Scientist: The target is a cupin from Actinocatenispora: MPALSYADAPTVEAHGISARPMAVPSRGSTELAIWYLTVPPHSDPQQHSVDREEVFVVRSGVLSGHIDGAAVAAGPGDALLVPPGVEFAVGNSGDEPAVALVCTSAGVTATVQGAPVTPPWSR

The starting nanobody, numbered sequentially like the target, is: QVQLQESGGGLVQPGGSLRLSCAASGDVDTILVMGWYRQSPGKQRELVATIAKDGVTHHVYSVKGRFTISRENAKNAWYLQMNSLKPEDTGVYYCHAVLLFFMNSWGQGTQVTVSS

Predicted starting complex, target first:
């Protein structure tokens, strides 16, 4: 089994947010898509859904937002679980950067305002 | 960052038409979904229509058949053709974009007034 280097991971960055794919199809995974997500303070994304289960495991800082209309927050060591098809927005309402490991299925597709979007960081 | 600028609002009589335009500049390659919202006085901003990069459109029920969203990729622009306008369509219309990582960008708004 190959070791997948953090240093060699292709990073997707925009709007102060970065995703660093670790285990994704372009790096040889077949079933999972896993990346580090760095979220700057005061990030409030648009509600969307994903067609596969998605988990945010918080490594530092606090992630906050809404899942299926319920307010949520998670700090280091905790996780947020988003079921398939549920509207959610997970960002960072705090004053410190947050880092999470995000885990979902290979081939995940998001829907935002009725439009399908394939996240480039998951491929 | 992505900047959005609306144009094309104005005063029209009931049954009239207007065409709104939105021009995007900046990191336009990060735009995932383009759209229009509106806000009537004293009410919350509401979605009107969206168009995805692949051309798939969505219109809310109250405007379906009367309004049509479209896009012009070469100009990084999208449009709202508004026909058969009614007084209840009066409000400030905002162009909107969903960006990479699902971030939002908003225009400043353009006034549409439908009055006899």
């Amino acid at each position: 089994m190959p070791a997948l280097s953090y240093a060699d991971a292709p990073t997707v960055e925009a709007h102060g947010i970065s995703a660093r794919p670790m285990a994704v199809p372009s790096r040889g995974s077949t079933e999972l898509a896993i990346w580090y997500l760095t979220v700057p303070p005061h990030s409030d994304p648009q509600q969307h859904s994903v067609d596969r289960e998605e988990v945010f495991v918080v490594r530092s800082g606090v992630l906050s937002g809404h899942i299926d209309g319920a307010a949520v927050a998670a700090g280091p060591g905790d996780a947020l679980l988003v079921p398939p098809g549920v509207e959610f927005a997970v960002g960072n309402s705090g004053d410190e950067p947050a880092v999470a490991l995000v885990c979902t299925s290979a081939g995940v597709t998001a829907t935002v305002q009725g439009a399908p979007v394939t996240p480039p960081w998951s491929r | 960052q992505v900047q959005l600028q609306e144009s094309g609002g104005g005063l029209v009589q009931p049954g009239g038409s207007l065409r709104l335009s939105c021009a995007a500049s900046g990191d336009v390659d990060t735009i995932l979904v383009m759209g229009w919202y509106r806000q009537s006085p004293g009410k919350q901003r509401e979605l009107v229509a969206t168009i995805a990069k692949d051309g798939v459109t969505h219109h809310v029920y109250s405007v379906k058949g009367r309004f049509t969203i479209s896009r012009e990729n070469a100009k990084n622009a999208w449009y709202l053709q508004m026909n058969s306008l009614k007084p209840e369509d009066t409000g400030v219309y905002y162009c909107h974009a969903v960006l990479l990582f699902f971030m939002n960008s908003w225009g400043q708004g353009t006034q549409v007034t439908v009055s006899s």

All structures and effects here are model predictions, untested by experiment.

What happens with L100->D and F102->S in the binder's CDR3?

Colleague: The pair is expected to reduce affinity greatly. In the starting design, our first reference, L100 rests against target A14, P120 and W121, while F102 meets target H48, A110 and V112. The variant has no reliable pose, plausibly because small polar groups replace two side chains that cover a mostly nonpolar surface.

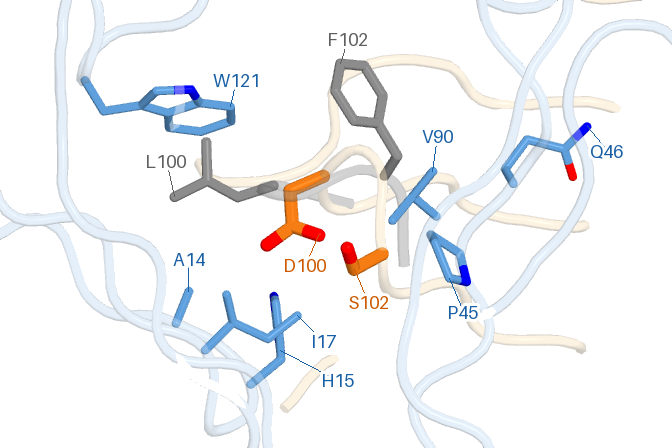
L100->D and F102->S are overlaid on the reference pose near target A14, Q46 and W121, with old side chains gray, new ones orange and target residues blue. These views use one predicted model apiece and draw its polar contacts as dashes; only those that persist from model to model count as bonds in the text.

Scientist: What about L32->V in CDR1?

Colleague: It is predicted to be neutral, so the reference stays. The shorter valine still reaches target V117, as leucine does, although binder F102 loses touch with target V112.

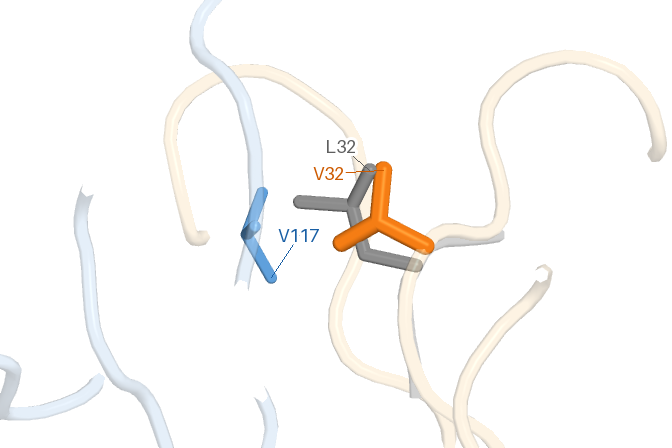
L32->V is shown beside target V117.

Scientist: And V98->W in CDR3?

Colleague: That design is predicted to bind much more weakly. Tryptophan keeps valine's contacts with target Q46 and V112 and adds Q113. However, binder T30 loses its hydrogen bond to target H15, and binder L100 leaves target W121, suggesting that the bulky ring disturbs the surrounding fit.

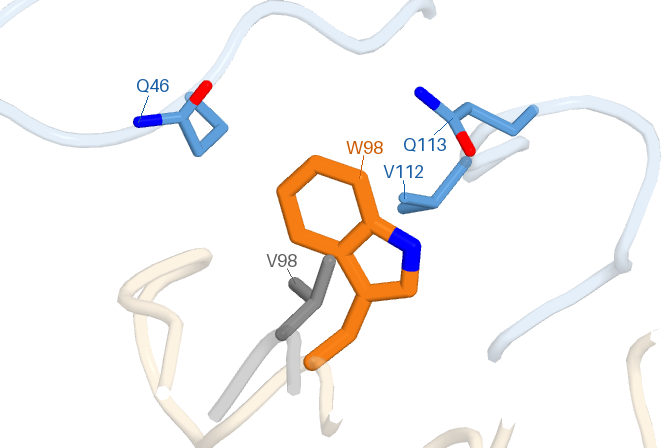
V98->W is shown with target Q46, V112 and Q113.

Scientist: How does D54->S in CDR2 fare with L99->R in CDR3?

Colleague: It comes out about level in the prediction and is not kept. Position 54 goes from grazing target P116 to having no stable contact. Arginine lies against target H15, like leucine, and adds a hydrogen bond, but binder T30 loses its hold on that histidine, perhaps cancelling the gain.

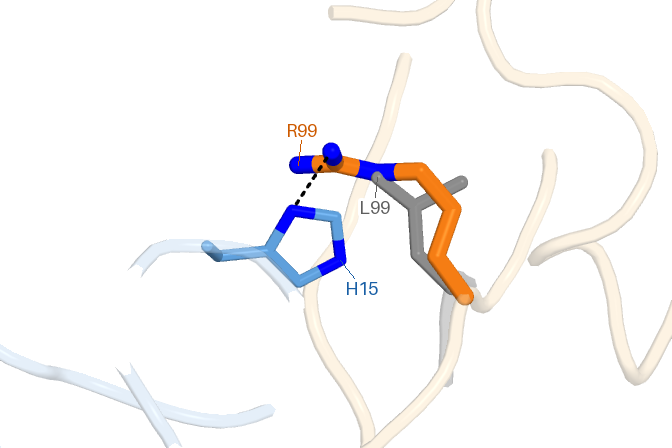
L99->R appears next to target H15.

Scientist: What do L99->T and F102->Y do?

Colleague: Together they are expected to enhance affinity, and this design becomes the reference. Threonine replaces leucine's packing against target H15 with a hydrogen bond, while binder T30 again lets go. Tyrosine preserves phenylalanine's contacts, including a backbone hydrogen bond with target Q46, and reaches target W121, which binder L100 releases. Either mutation could be responsible.

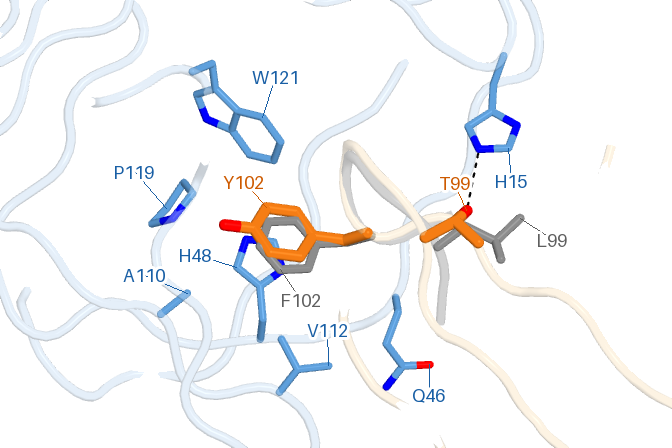
L99->T and F102->Y are shown with target H15, Q46, H48 and W121.

Scientist: Suppose those positions change through T99->R and Y102->V?

Colleague: That is predicted to be strongly deleterious. The binder shifts, and arginine only brushes target I17 instead of bonding to H15. Valine leaves tyrosine's site around target H48, A110, V112 and W121 for V39 and D44, so it may be too small to hold the loop in place.

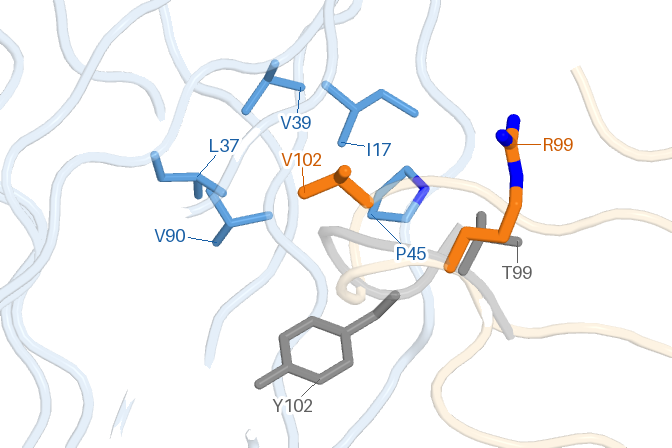
T99->R and Y102->V appear near target I17, V39 and P45, with the old binder overlaid on the new pose.

Scientist: And T99->K with F101->L, also in CDR3?

Colleague: The design comes out far behind in the prediction, with no dependable pose. In the reference, F101 nestles among target V12, E13, A14, I17, S18, A19, L37 and W121. Leucine may fill that pocket poorly despite being hydrophobic, but replacing the hydrogen-bonding threonine could also matter.

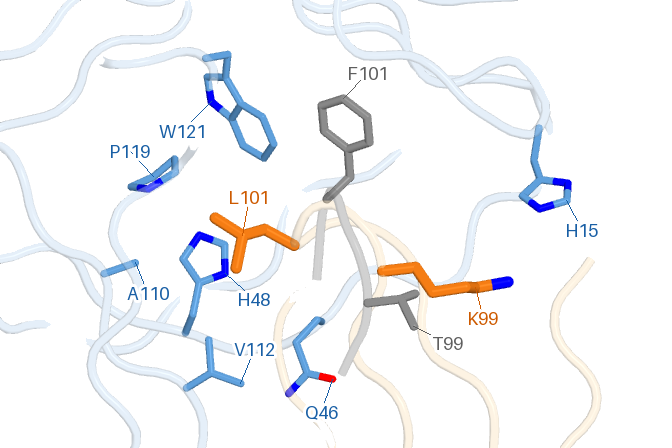
T99->K and F101->L are shown with target H15, Q46 and W121.

Scientist: What about L32->V with F101->S?

Colleague: They are expected to reduce affinity. Valine keeps target V117 but loses P120. Serine hydrogen-bonds to the backbone of target A14, yet touches only A14 and I17 in the pocket. Since L32->V is predicted to be neutral in the starting design, the missing ring is the likelier cause.

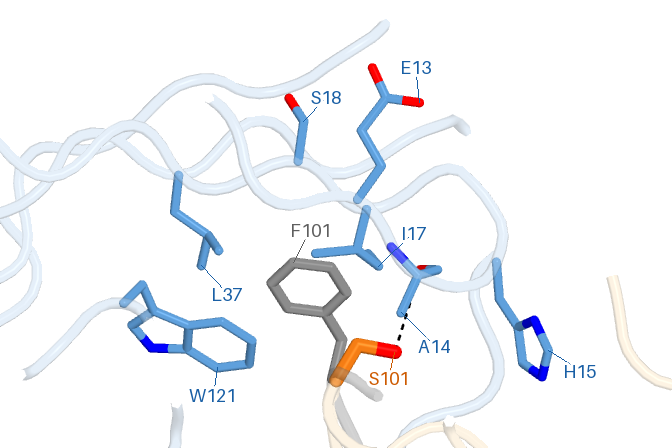
F101->S is shown among target A14, I17, L37 and W121.

Scientist: How do L32->M and F101->T compare with the reference?

Colleague: This design is predicted to bind far more weakly. Methionine likewise retains target V117 without P120, and threonine merely skims target I17 and P45. A vacated pocket probably accounts for much of the loss.

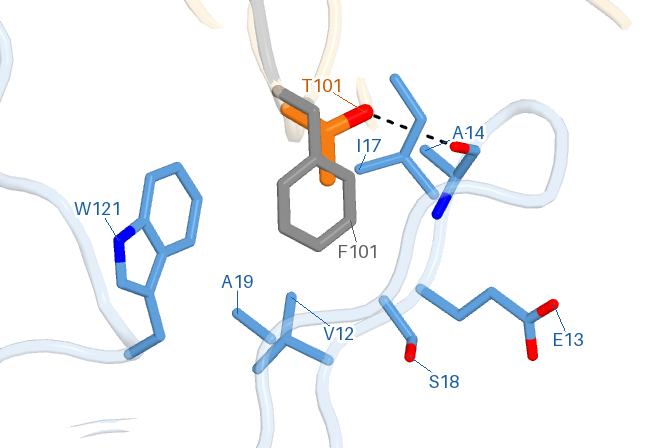
F101->T appears with target V12, A14, I17 and W121.

Scientist: What does N104->F do, further along CDR3?

Colleague: It is predicted to be beneficial and joins the reference. Asparagine's hydrogen bond to target Q46 gives way to ring packing against target Q113. The backbone of Q113 now bonds to binder Y37 instead of T50, and binder V33 moves from target A115 to V117. The benefit may come from the ring's own contact or from this resettling.

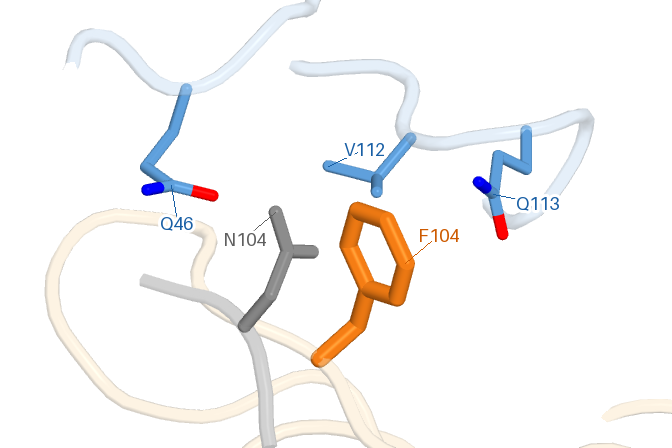
N104->F is shown with target Q46, V112 and Q113.

Scientist: And L100->F combined with F101->T?

Colleague: They are expected to reduce affinity sharply. The pose changes as F100 abandons leucine's contact with target P120 and takes over the pocket of binder F101, leaving threonine against target I17 and L37. Binder Y37 loses its bond to target Q113. Filling the pocket from the neighbouring position apparently pulls the rest out of register.

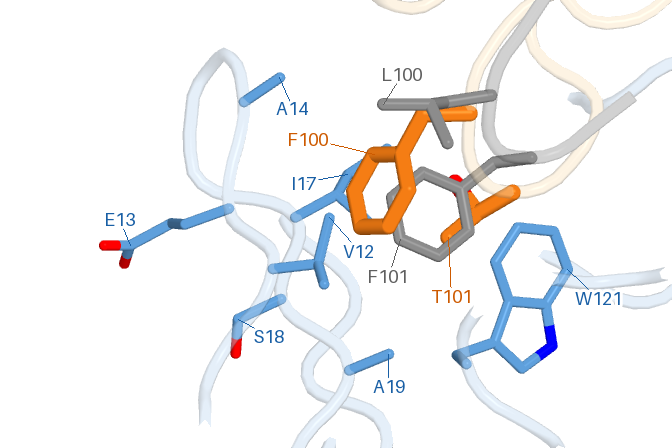
L100->F and F101->T are shown among target V12, A14, I17 and W121.

Scientist: What follows from L100->K and Y102->R?

Colleague: The pair is predicted to be highly deleterious, and the binder cannot be placed with confidence. In the reference, L100 covers target V12, A14 and P120, while Y102 lies among target H48, A110, V112, V117, P119 and W121. Burying positive charges on such largely nonpolar surfaces is probably costly.

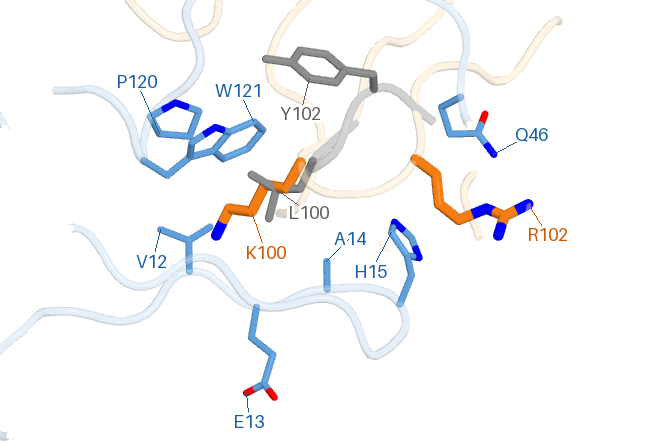
L100->K and Y102->R are overlaid on the reference pose near target V12, A14, P120 and W121.

Scientist: What if the rings trade places, with F101->Y and Y102->F?

Colleague: That comes out far behind in the prediction. Y101 occupies the pocket and adds hydrogen bonds to the backbone of target V12 and A19. F102 bonds to the backbone of target Q46 but loses V117 and P119, and binder F104 leaves target Q113. These contacts do not readily explain so large a drop.

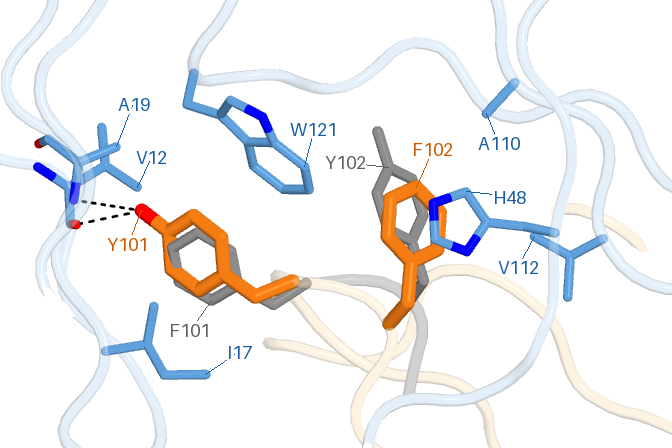
F101->Y and Y102->F appear with target V12, A19, H48 and W121.

Scientist: How about V33->S in CDR1 with L100->N?

Colleague: The design is predicted to bind much more weakly. Serine scarcely reaches target V117, where valine rests, and asparagine exchanges leucine's target V12, A14 and P120 for W121 alone. Both mutations remove hydrophobic packing, so either may contribute.

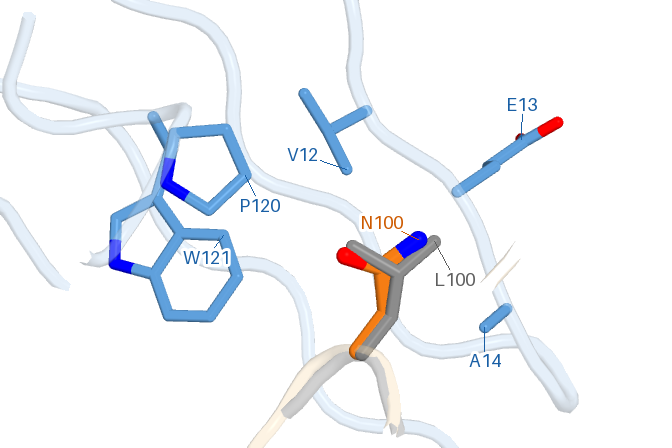
L100->N is shown with target V12, A14, P120 and W121.

Scientist: And Y102->M with F104->R?

Colleague: They are expected to reduce affinity greatly. Methionine keeps target H48 and V112 and makes a backbone bond with Q46, but covers less than tyrosine. Arginine leaves target Q113 for Q46 and a salt bridge with D44. The binder shifts, losing CDR1 contacts with target V117 and P120, and the salt bridge seemingly cannot compensate.

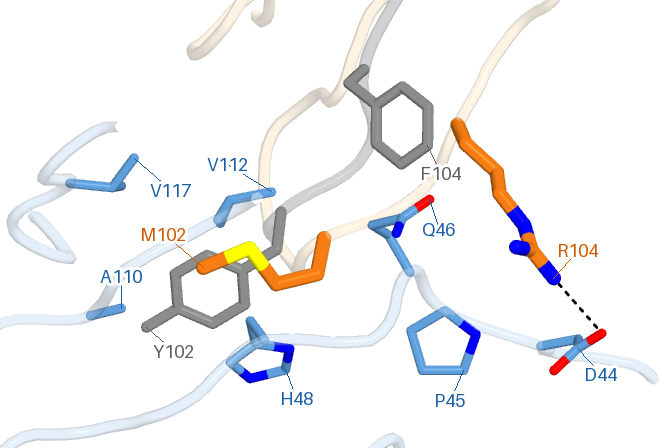
Y102->M and F104->R are shown with target D44, Q46, H48 and V112.

Scientist: What about M103->K and F104->Q in CDR3?

Colleague: This design comes out ahead in the prediction and becomes the reference. Lysine lies against target H15 and Q46, as methionine does. Glutamine keeps the contact with target Q113, adds a hydrogen bond to it and reaches V112, while binder framework residue W106 also meets Q113. That suggests a better polar fit, though neither mutation is assessed alone.

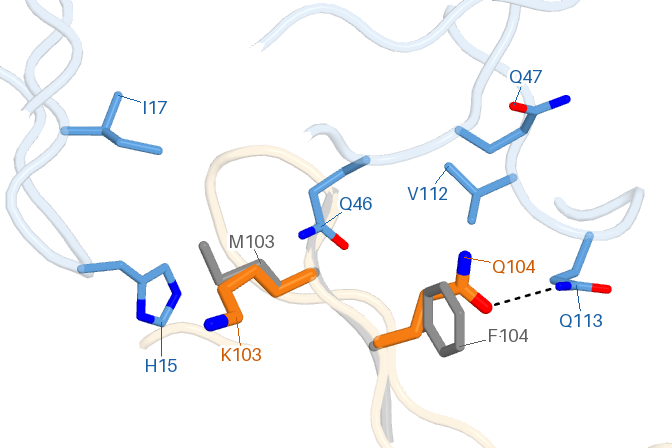
M103->K and F104->Q appear with target H15, Q46, V112 and Q113.

Scientist: What happens with V33->I and L100->K?

Colleague: They are predicted to be strongly deleterious, and no trustworthy pose emerges. Isoleucine is a modest change beside target V117, so the likelier problem is a charge where leucine covers target V12, A14 and P120.

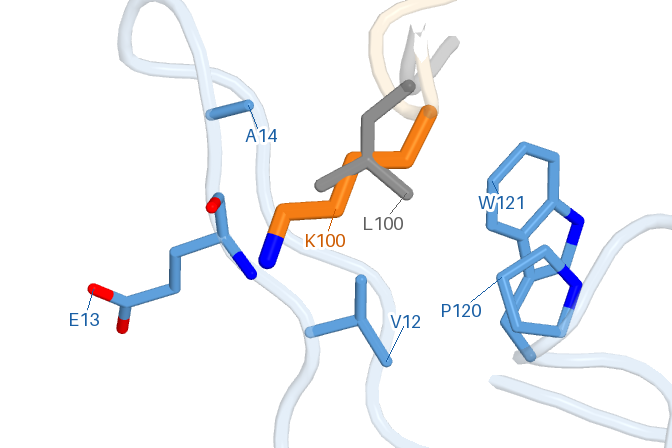
L100->K is overlaid on the reference pose near target V12, A14 and P120.

Scientist: And L32->Y with F101->Q?

Colleague: That design is predicted to bind far more weakly, and its placement is uncertain. Glutamine puts a polar amide in place of the pocket-filling ring, while tyrosine may crowd leucine's spot against target V117 and P120. Their effects cannot be separated.

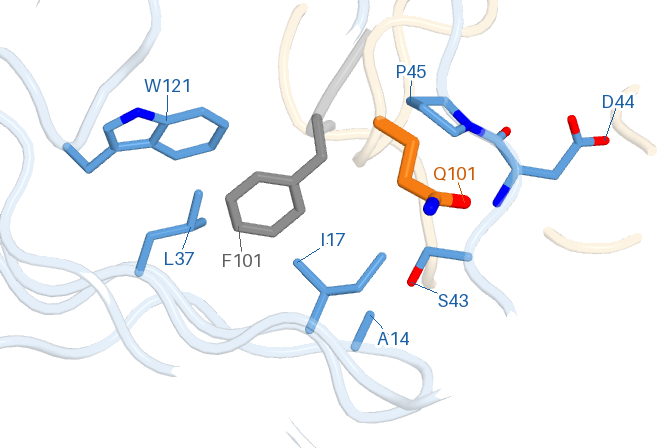
F101->Q is shown with target A14, I17, L37 and W121.

Scientist: How do F101->W and Y102->L fare?

Colleague: They come out behind in the prediction. Tryptophan keeps the pocket contacts except target L37 and hydrogen-bonds to the backbone of A14. Leucine touches the same target residues as tyrosine. The contacts change too little to explain the result, though shape may matter.

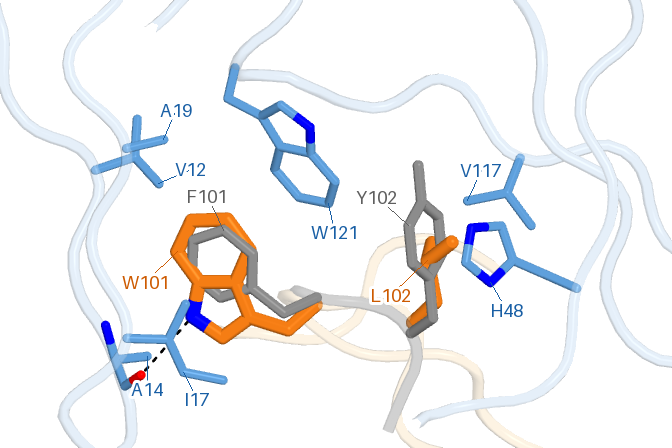
F101->W and Y102->L appear with target A14, I17, H48 and W121.

Scientist: Which design is best overall?

Colleague: The one carrying L99->T, F102->Y, M103->K and N104->Q. It is predicted to bind much more tightly than the start, with a confidently modelled interface: QVQLQESGGGLVQPGGSLRLSCAASGDVDTILVMGWYRQSPGKQRELVATIAKDGVTHHVYSVKGRFTISRENAKNAWYLQMNSLKPEDTGVYYCHAVTLFYKQSWGQGTQVTVSS

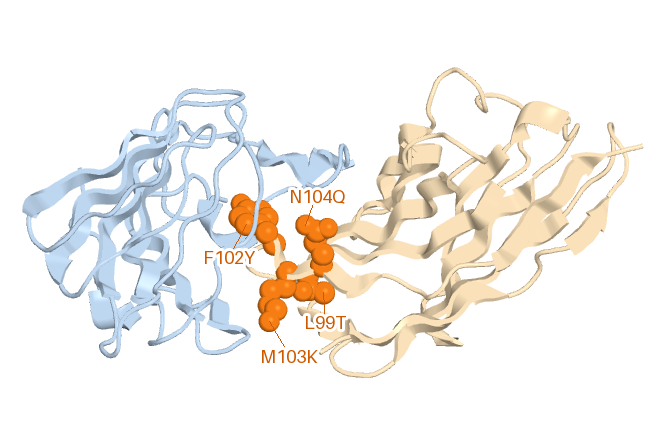
The whole complex shows the target in pale blue and the binder in pale orange, with side chains that differ from the start as orange spheres.

Scientist: What does this target want from a binder?

Colleague: The predictions favor a hydrophobic CDR3 core: L100 over target V12, A14 and P120, F101 in the pocket lined by target I17, A19, L37 and W121, and Y102 against target H48, A110 and V112. Around it, they favor compact V98 and aliphatic residues at binder positions 32 and 33, all against target V117. Polar side chains suit the flanks, with binder T99 and K103 near target H15, and binder Q104 and Y37 hydrogen-bonding to target Q113.

They disfavor tryptophan at 98, charged or small polar residues at 100 through 102, and moving or replacing the ring at 101, although the evidence for that core comes from paired mutations. An added hydrogen bond or salt bridge is not expected to make up for disrupted core packing.